The site on this target is a stretch of greasy, aromatic surface bordered by charge. Phenylalanines and a leucine ask for broad nonpolar contact, while a lysine on one side and a pair of glutamates on the other punish a binder that brings the wrong charge or leaves a polar group unpaired. A good binder has to satisfy both demands at once.

The target is the UPF0237 protein ENN33_10635 from Ignavibacteria, and the binder is a nanobody. Every structure and every effect on binding described here comes from a prediction model, not from a laboratory measurement. Residues in both chains are numbered sequentially from the first one shown, not by an antibody scheme.

Target sequence: MEKFPADDSTPASNELAEGRVIITSFGLNEPGIVAAITKSLSEAKCDIQDISQKLMEEFFTMIMIVDITNSPKDFKELQQELKEVAEKLNIKIYLQHEDVFRMMHRL

Starting design: QVQLVESGGGLVQAGGSLRLSCAASGFTEPHKVEAWYRQAPGKEREWVAAIQTWNGYTKYADSVKGRFTISRDNAKNTVYLQMNSLKPEDTAVYYCYVFTLREYWGQGTQVTVSA

Predicted structure:
């Protein structure tokens, strides 16, 4: 008796494609900040869709739009990893779902 | 509705001290970079010192290292600049500055150091 295929047909990862996240980082500027953040995202198989950056001599700010749909890591795991990166770099990194970010900042 | 109110400027003799204050209100973000800039007549505005509100990390311009100290009072949401061993070259309008996703500037306070 053949069975139906397993429920692997559930498109959970693709339905979380609305799981675009906004990564906001800022603080005092140091060499290697962008490289460290993008390395962490690349290793997590995240797709960086947009970067907006403003540099001043002493200050750093960056806002990134990132698609995490294909990442083997969930939002909470990414949040924890980016928190650790931020602590090493002496900056602040926020990770927010895109809808939450737009509601809070009215951009 | 964001307000930055500087105080503590004035006239002081060379070698003296002043303490500037900047009271911040209207911010919803708890994590900010707070700084002081200054502008002397005929010169460009220059950065003086900065502090990160979440970890206390500070940086200073070379021209003020060892003489100026930036600090803050978390309860009052107020940043300070303690200026010691003042020189006539420190004469300027001093501006409070807050940085997060946007920049915010105070209106400035005059510091005049007489020879």
């Amino acid at each position: 008796m053949e069975k139906f295929p397993a429920d692997d047909s559930t498109p959970a990862s693709n339905e979380l494609a609305e799981g675009r996240v906004i990564i906001t980082s800022f603080g005092l500027n140091e060499p290697g900040i962008v490289a460290a953040i993008t390395k962490s995202l690349s290793e997590a198989k995240c797709d960086i869709q947009d970067i907006s950056q403003k540099l001043m001599e002493e200050f750093f700010t960056m806002i990134m739009i990132v698609d995490i749909t294909n990442s083997p890591k969930d939002f909470k795991e990414l949040q924890q990893e980016l928190k650790e990166v931020a602590e090493k770099l002496n900056i602040k990194i926020y990770l927010q779902h895109e809808d939450v970010f737009r509601m809070m900042h009215r951009l | 509705q964001v307000q930055l109110v500087e105080s503590g400027g004035g006239l002081v003799q060379a070698g003296g001290s002043l303490r500037l204050s900047c009271a911040a209100s209207g911010f919803t973000e708890p994590h900010k970079v707070e700084a002081w800039y200054r502008q002397a007549p005929g010169k460009e505005r220059e950065w003086v010192a900065a502090i990160q509100t979440w970890n206390g990390y500070t940086k200073y311009a070379d021209s003020v290292k060892g003489r100026f100290t930036i600090s803050r009072d978390n309860a009052k949401n107020t940043v300070y600049l303690q200026m010691n061993s003042l020189k006539p070259e420190d004469t300027a309008v001093y501006y409070c500055y807050v940085f997060t996703l946007r920049e915010y500037w105070g209106q400035g306070t005059q510091v005049t150091v007489s020879a």

On the target, F26, L28, F59, K92 and Y94 lie in strands, and E57, E58 and N90 in loops. In the starting design, the binder's H31 (CDR1) packs against K92 and Y94 and hydrogen-bonds to Y94. In CDR2, A50 touches L28, and W54 covers F26, G27, I91 and K92. In CDR3, Y97 and F99 both rest on F59, and F99 also reaches T61. This design is the first incumbent.

The first mutant carries H31I, K32W and F99L. Its modelled interaction gets much weaker, so the starting design stays the incumbent. H31 had a hydrogen bond to the target's Y94, K32 only grazed F26, and F99 packed on F59 and T61. The model finds no dependable placement for the mutant. Isoleucine's side chain cannot hydrogen-bond, which may contribute, but three substitutions share the result.

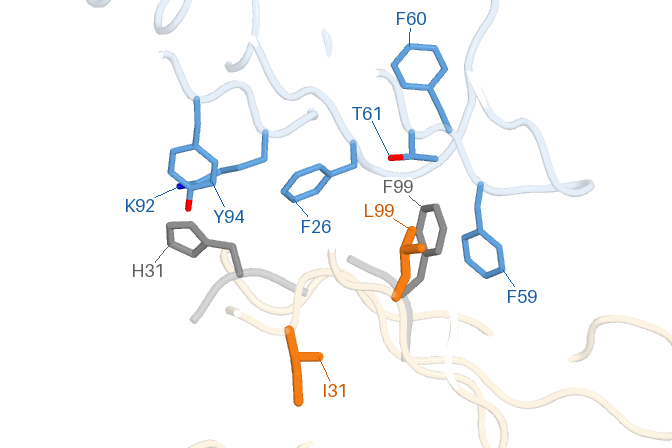
Close-up of H31I and F99L, with the old side chains gray, the new ones orange and the target's residues, including F59, K92 and Y94, blue. These views use one predicted model apiece and draw its polar contacts as dashes; only those that persist from model to model count as bonds in the text.

The next mutant combines H31D with A50F. The modelled interaction gets much stronger, and both substitutions are carried forward. D31 still packs on K92 and Y94 and hydrogen-bonds to Y94, but now also forms a salt bridge with K92. F50 keeps the contact with L28 and adds F59. Nearby, Y37 gains a hydrogen bond to E58, while Q52 gives up its contacts with L28. A likely reason is the match of character at both places, acid to lysine and aromatic to nonpolar surface, though the two effects cannot be separated.

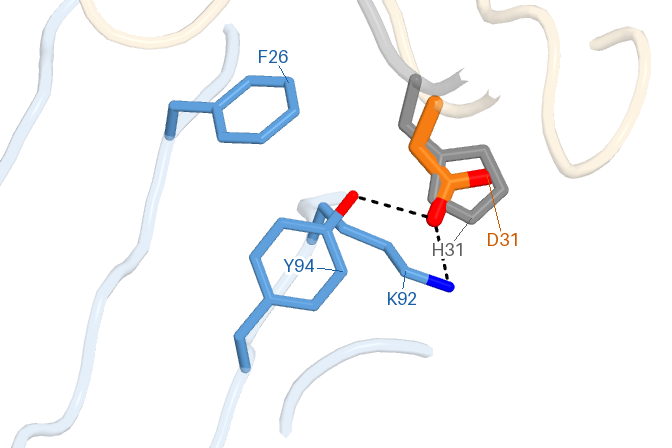
Close-up of H31D beside the target's F26, K92 and Y94.

Against this new incumbent, a mutant tests T100S and E103S, both in CDR3. The modelled interaction is essentially unchanged, and the incumbent stays. T100 had only slight contact with F26 and T61; S100 packs on F26. E103 packed on M56 with its negative charge close to that of E57, whereas S103 merely brushes M56. Relief of the like charges may be offset by the lost packing.

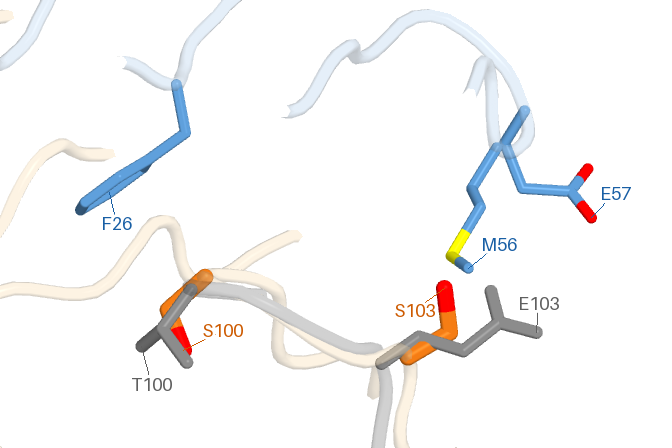
Close-up of T100S and E103S near the target's F26, M56 and E57.

F50L and Y97V come next, in CDR2 and CDR3. The modelled interaction gets weaker, and neither substitution is kept. F50 had packed on L28 and F59, but L50 reaches only L28. Y97 had packed on E57 and F59, and V97 has no lasting contact with the target. Y37 also loses its hydrogen bond to E58, despite a new salt bridge from K59 to the same residue. Both new side chains are smaller than the aromatic ones they replace, which probably leaves F59 less well covered.

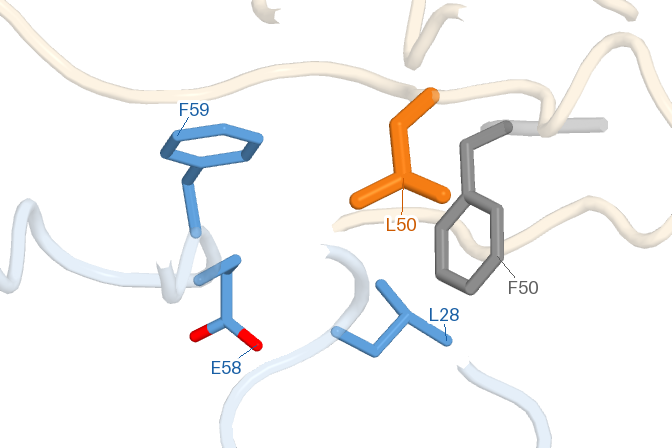
Close-up of F50L near the target's L28, E58 and F59.

Another mutant pairs K32W in CDR1 with F99W in CDR3. The modelled interaction gets much weaker, and the incumbent stands. Yet W32 grazes F26 just as K32 did, and W99 keeps all of F99's partners (F26, M56, F59, F60 and T61) while adding K54 and hydrogen bonds to T61 and to the backbone of F60. The contacts do not explain this result, a reminder that a longer contact list need not mean a better predicted binder.

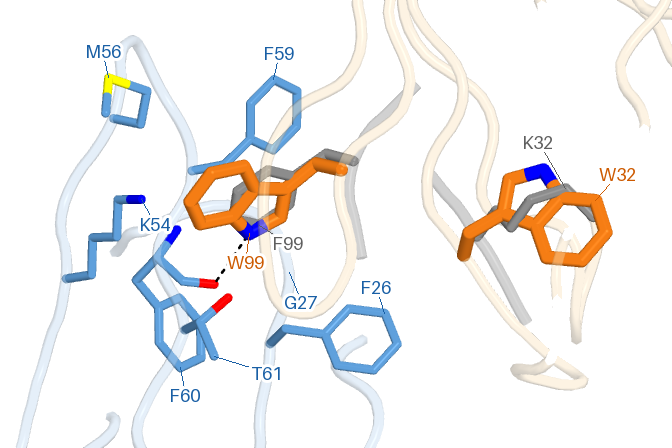
Close-up of K32W and F99W, with F26, M56, F59, F60 and T61 among the target residues drawn.

The following mutant carries W54M, Y57T and F99L. Its modelled interaction gets much weaker, and the incumbent is retained. W54 had covered F26, I91 and K92, Y57 had packed on N90, and F99 had sat among F26, M56, F59, F60 and T61. The mutant has no reliable modelled placement. All three substitutions remove an aromatic ring, a plausible common cause on so aromatic a surface, but the trial cannot say which loss matters most.

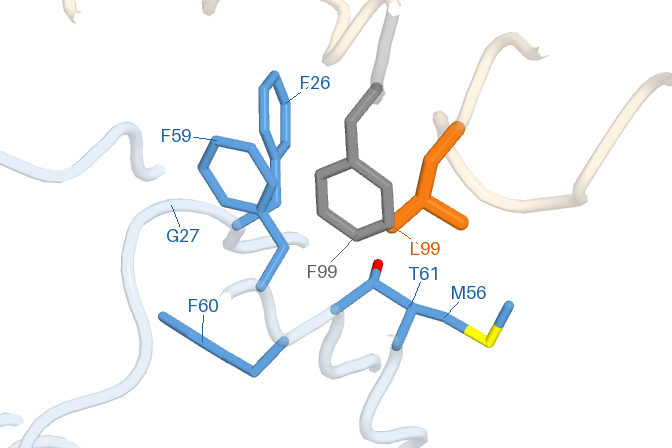
Close-up of F99L, with the target's F26, M56, F59, F60 and T61 among the residues drawn.

D31I and R102G are tried together. The modelled interaction gets much weaker, and D31 and R102 remain in the incumbent. D31 had its salt bridge with K92 and hydrogen bond to Y94; I31 keeps no steady contact, and the whole binder sits differently. R102 only skimmed M56, and G102 only skims I63, F101 and H105. An uncharged isoleucine cannot pair with K92, which probably contributes.

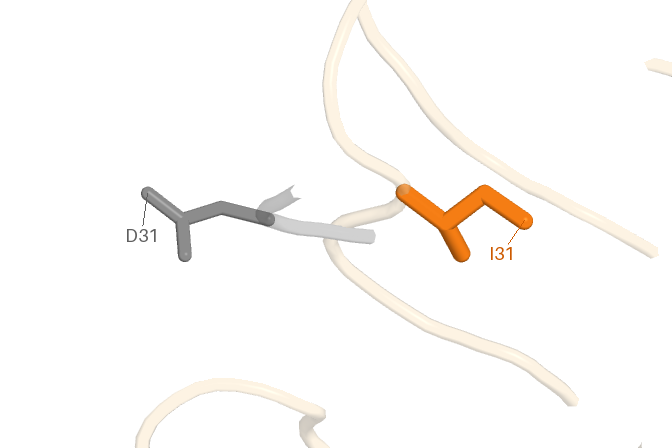
Close-up of D31I, with the old binder laid onto the new pose and no target residue close enough to be drawn.

K32W returns, this time with F50A. The modelled interaction gets weaker, and the incumbent holds. W32 again makes only slight contact with F26. A50 still touches L28 and F59, but Y37 and Y97 lose their packing on E57, and F99 loses F26. Q52 regains its contacts with L28, without rescuing the prediction. Alanine offers far less surface than phenylalanine, which may explain part of the loss, though K32W could share the blame.

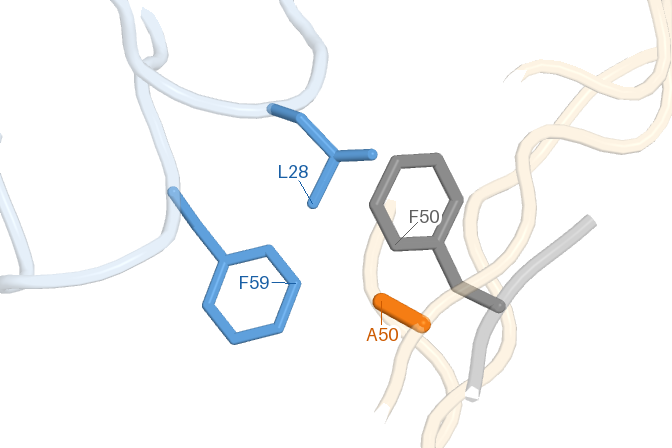
Close-up of F50A near the target's L28 and F59.

The next trio is D31Q, K32F and T100A. The modelled interaction gets much weaker, and nothing is carried forward. D31 was paired with K92, while K32 and T100 made only light contact with F26, T100 also brushing T61. No trustworthy arrangement emerges for the mutant. Glutamine is polar but uncharged, so it cannot replace the salt bridge; that is one likely factor among three substitutions.

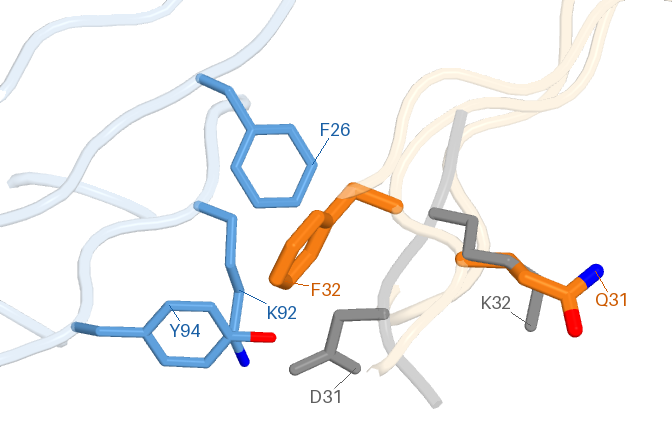
Close-up of D31Q and K32F, laid onto the earlier design's pose, near the target's F26, K92 and Y94.

V33Y, W54Y and F99T make up the following mutant. The modelled interaction gets much weaker, and the incumbent is unchanged. V33 had packed on F26 and F59, W54 on F26, I91 and K92, and F99 on a wider nonpolar cluster around F59. The model gives no consistent position for the replacements. Threonine is smaller and more polar than phenylalanine, a probable handicap at position 99, but the substitutions cannot be ranked.

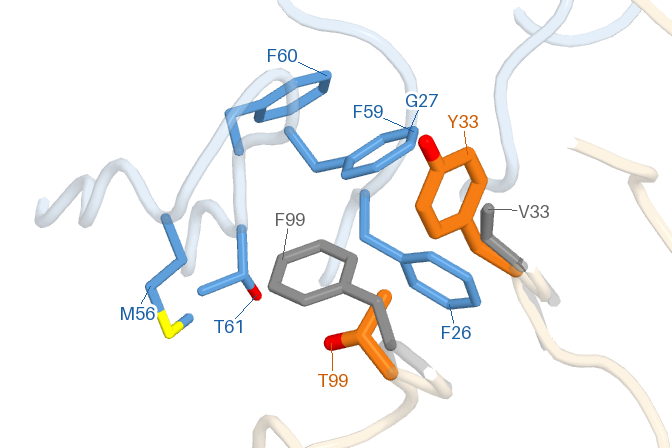
Close-up of V33Y and F99T, laid onto the earlier design's pose, with F26, M56, F59 and F60 among the target residues drawn.

A further mutant carries D31Y, V33I and F99G. Its modelled interaction gets much weaker, and the incumbent remains. The old side chains supplied the salt bridge to K92, packing on F26 and F59, and the broad CDR3 contact from F99. With all three replaced, the predicted placement is unreliable. Glycine has no side chain to fill F99's place, so lost nonpolar contact is a reasonable suspect, alongside the lost charge of D31.

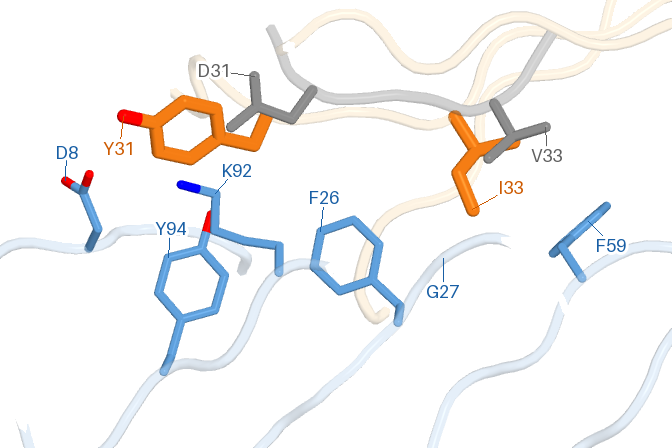
Close-up of D31Y and V33I, with the target's F26, F59, K92 and Y94 among the residues drawn.

N55F in CDR2 is then joined with Y97H in CDR3. The modelled interaction gets much weaker, and both original residues stay. N55 had hydrogen-bonded to N90, and Y97 had packed on E57 and F59. The mutant cannot be positioned with confidence. Phenylalanine's side chain cannot hydrogen-bond, so the link to N90 would be lost, but Y97H may matter as much.

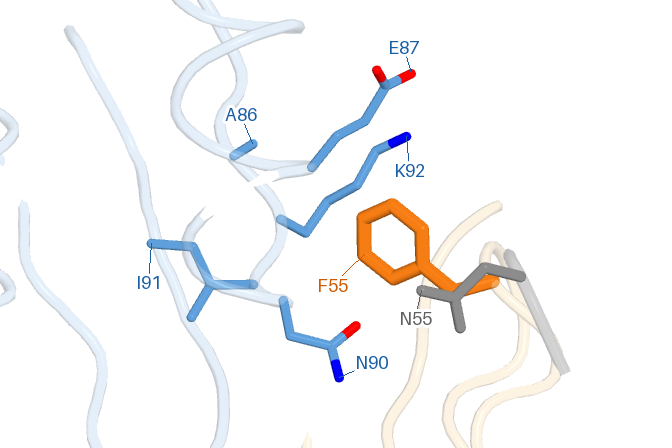
Close-up of N55F, laid onto the earlier design's pose, with N90, I91 and K92 among the target residues drawn.

Two prolines follow, D31P and Y97P. The modelled interaction gets much weaker, and neither is adopted. They replace the residue paired with K92 and the tyrosine packed on E57 and F59, and the model no longer offers a secure placement. Proline brings neither the negative charge of the first nor the aromatic ring of the second, which fits the outcome without dividing it between them.

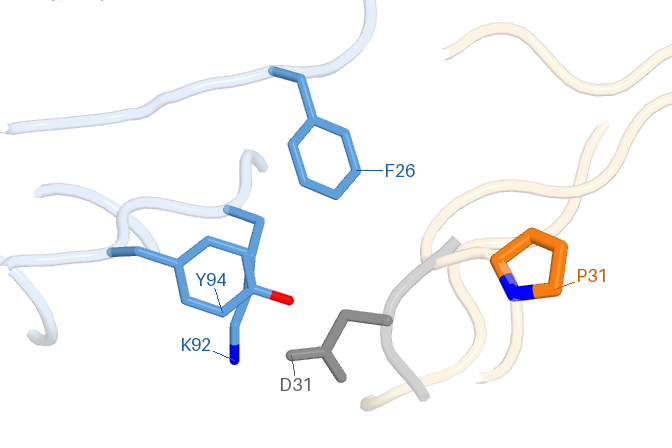
Close-up of D31P, laid onto the earlier design's pose, near the target's F26, K92 and Y94.

D31I appears again, now with N55D and R102H. The modelled interaction gets much weaker, so the incumbent survives. D31 had bridged to K92, N55 had hydrogen-bonded to N90, and R102 had barely met M56. Again the modelled position is too uncertain to interpret. The loss of charge at position 31 is the likeliest contributor to name, but N55D and R102H cannot be cleared.

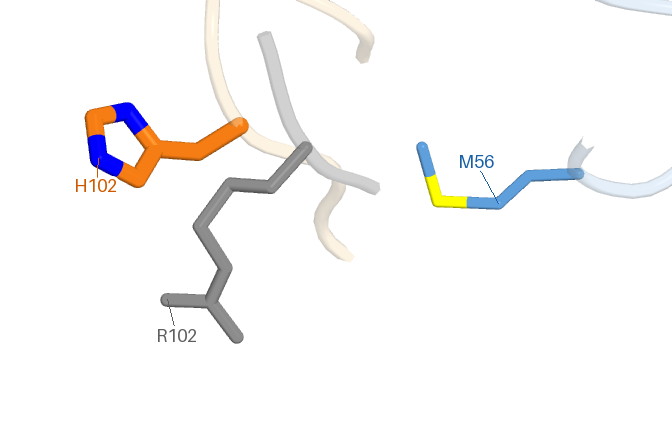
Close-up of R102H, laid onto the earlier design's pose, near the target's M56.

The next mutant combines K32T, F50Y and F99M. The modelled interaction gets stronger, and all three substitutions enter the incumbent. T32 still only grazes F26, and Y50 keeps the packing on L28 and F59. M99 holds F26, M56 and F59 but releases F60 and T61. Meanwhile, the backbone of T100 gains a hydrogen bond to T61, and L101 packs on I63. Methionine is still nonpolar, which suits the contacts it keeps, but the gain belongs to the set.

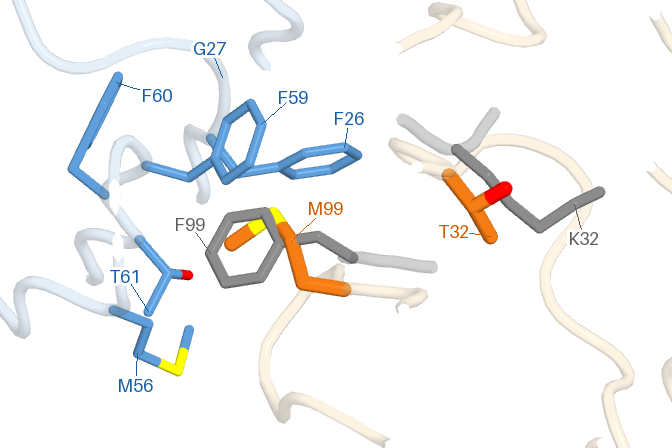
Close-up of K32T and F99M, with F26, M56, F59, F60 and T61 among the target residues drawn.

From this incumbent, Y50A and M99L are tried. The modelled interaction gets much weaker, and Y50 and M99 stay. A50 keeps F59 but loses L28; L99 keeps F59 and gains T61 but loses F26 and M56. D31 no longer packs on Y94, and Y37 loses its hydrogen bond to E58. The small alanine probably leaves nonpolar surface uncovered, though M99L may contribute.

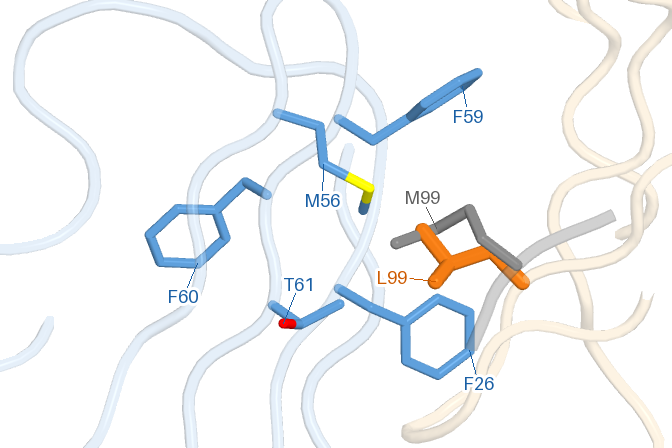
Close-up of M99L near the target's F26, M56, F59, F60 and T61.

Y97A is paired with T100S. The modelled interaction gets weaker, and the incumbent keeps its tyrosine and threonine. Y97 had packed on E57 and F59 and hydrogen-bonded to the backbone of M56; A97 has no steady contact. S100 packs on F26 but loses the backbone hydrogen bond to T61 as the binder shifts. Alanine has neither an aromatic ring nor a polar side chain, so it cannot replace what Y97 supplied.

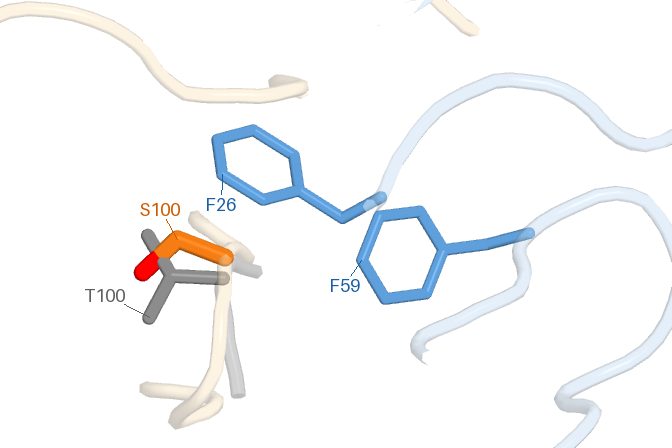
Close-up of T100S near the target's F26 and F59.

Y50F and T100A form the next pair. The modelled interaction gets much weaker, and neither is retained. F50 keeps F59 but loses L28, while A100 loses the backbone hydrogen bond to T61 and only skims T24, F26 and Y94. D31 also loses its contacts with Y94. Alanine still has a backbone, so the lost bond at position 100 more likely reflects the binder's shift than a missing side-chain group.

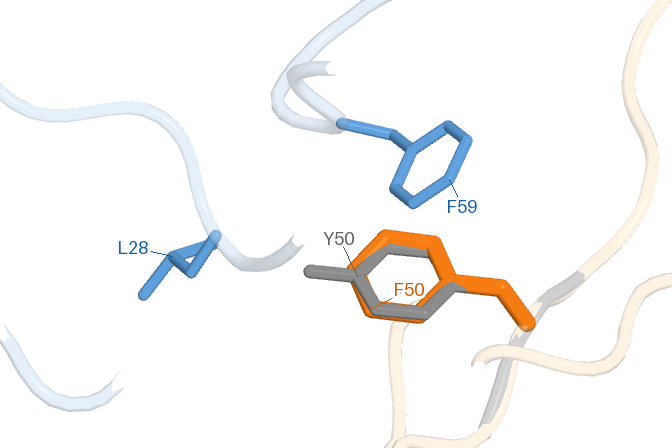
Close-up of Y50F, with the old binder laid onto the new pose, near the target's L28 and F59.

T100S and E103S are now tested together on the current incumbent. The modelled interaction gets stronger, and both are carried forward. S100 packs on F26 and retains the backbone hydrogen bond to T61. S103 has only slight contact with M56, but E103's negative charge no longer sits near E57. Less repulsion may help, yet the same pair made no real difference in an earlier background, so its value seems to depend on the surrounding residues.

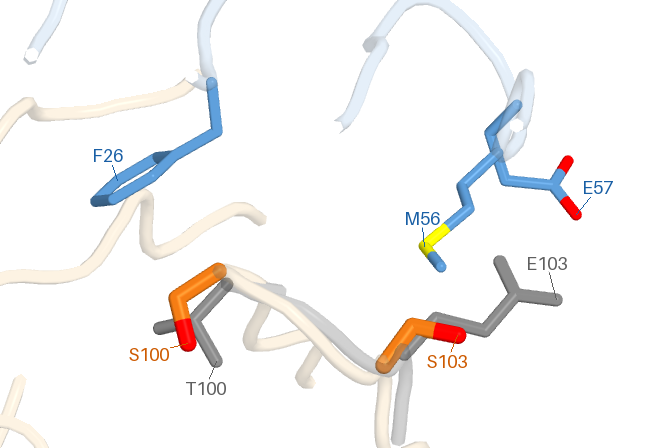
Close-up of T100S and E103S near the target's F26, M56 and E57.

This mutant is the best design overall, with a modelled interaction much stronger than the starting design's. It differs from the start by H31D, K32T, A50Y, F99M, T100S and E103S.

Final design: QVQLVESGGGLVQAGGSLRLSCAASGFTEPDTVEAWYRQAPGKEREWVAYIQTWNGYTKYADSVKGRFTISRDNAKNTVYLQMNSLKPEDTAVYYCYVMSLRSYWGQGTQVTVSA

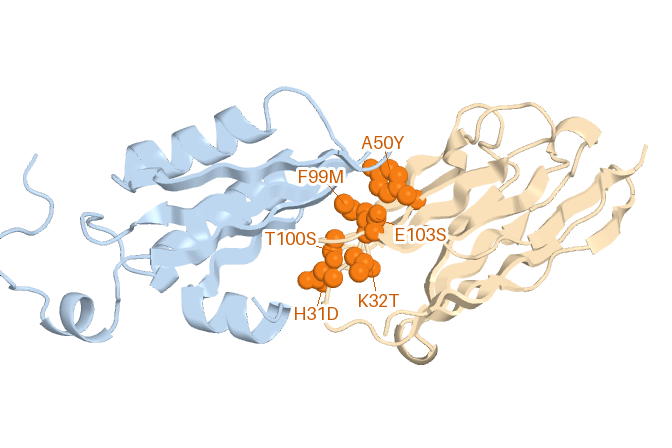
The whole modelled complex, with the target pale blue, the binder pale orange and the side chains that differ from the start shown as orange spheres.

Taken together, the predictions favor a binder that places an acid at position 31, facing K92 and Y94. Isoleucine, glutamine, tyrosine and proline there all appear in much weaker mutants, though always with other substitutions. Position 50 favors a large aromatic side chain over L28 and F59; alanine and leucine do worse in combination, and whether tyrosine truly beats phenylalanine is unsettled. Position 97 favors tyrosine, beside E57 and F59, over valine, alanine, histidine or proline.

At position 99, the nonpolar methionine belongs to the best design, while leucine, tryptophan, threonine and glycine accompany losses. V33, W54, N55 and Y57 are also best left alone on present evidence: V33 and W54 supply nonpolar contact, N55 a hydrogen bond to N90, and Y57 packing on N90. A small polar serine suits position 100 when Y97 is kept, and an uncharged serine at 103 avoids crowding E57 with like charge. Threonine at 32 is acceptable, but its own contribution is unknown. Above all, the predictions warn against giving up the charge facing K92 or the broad side chains around F59, and against judging a substitution by its contact count alone.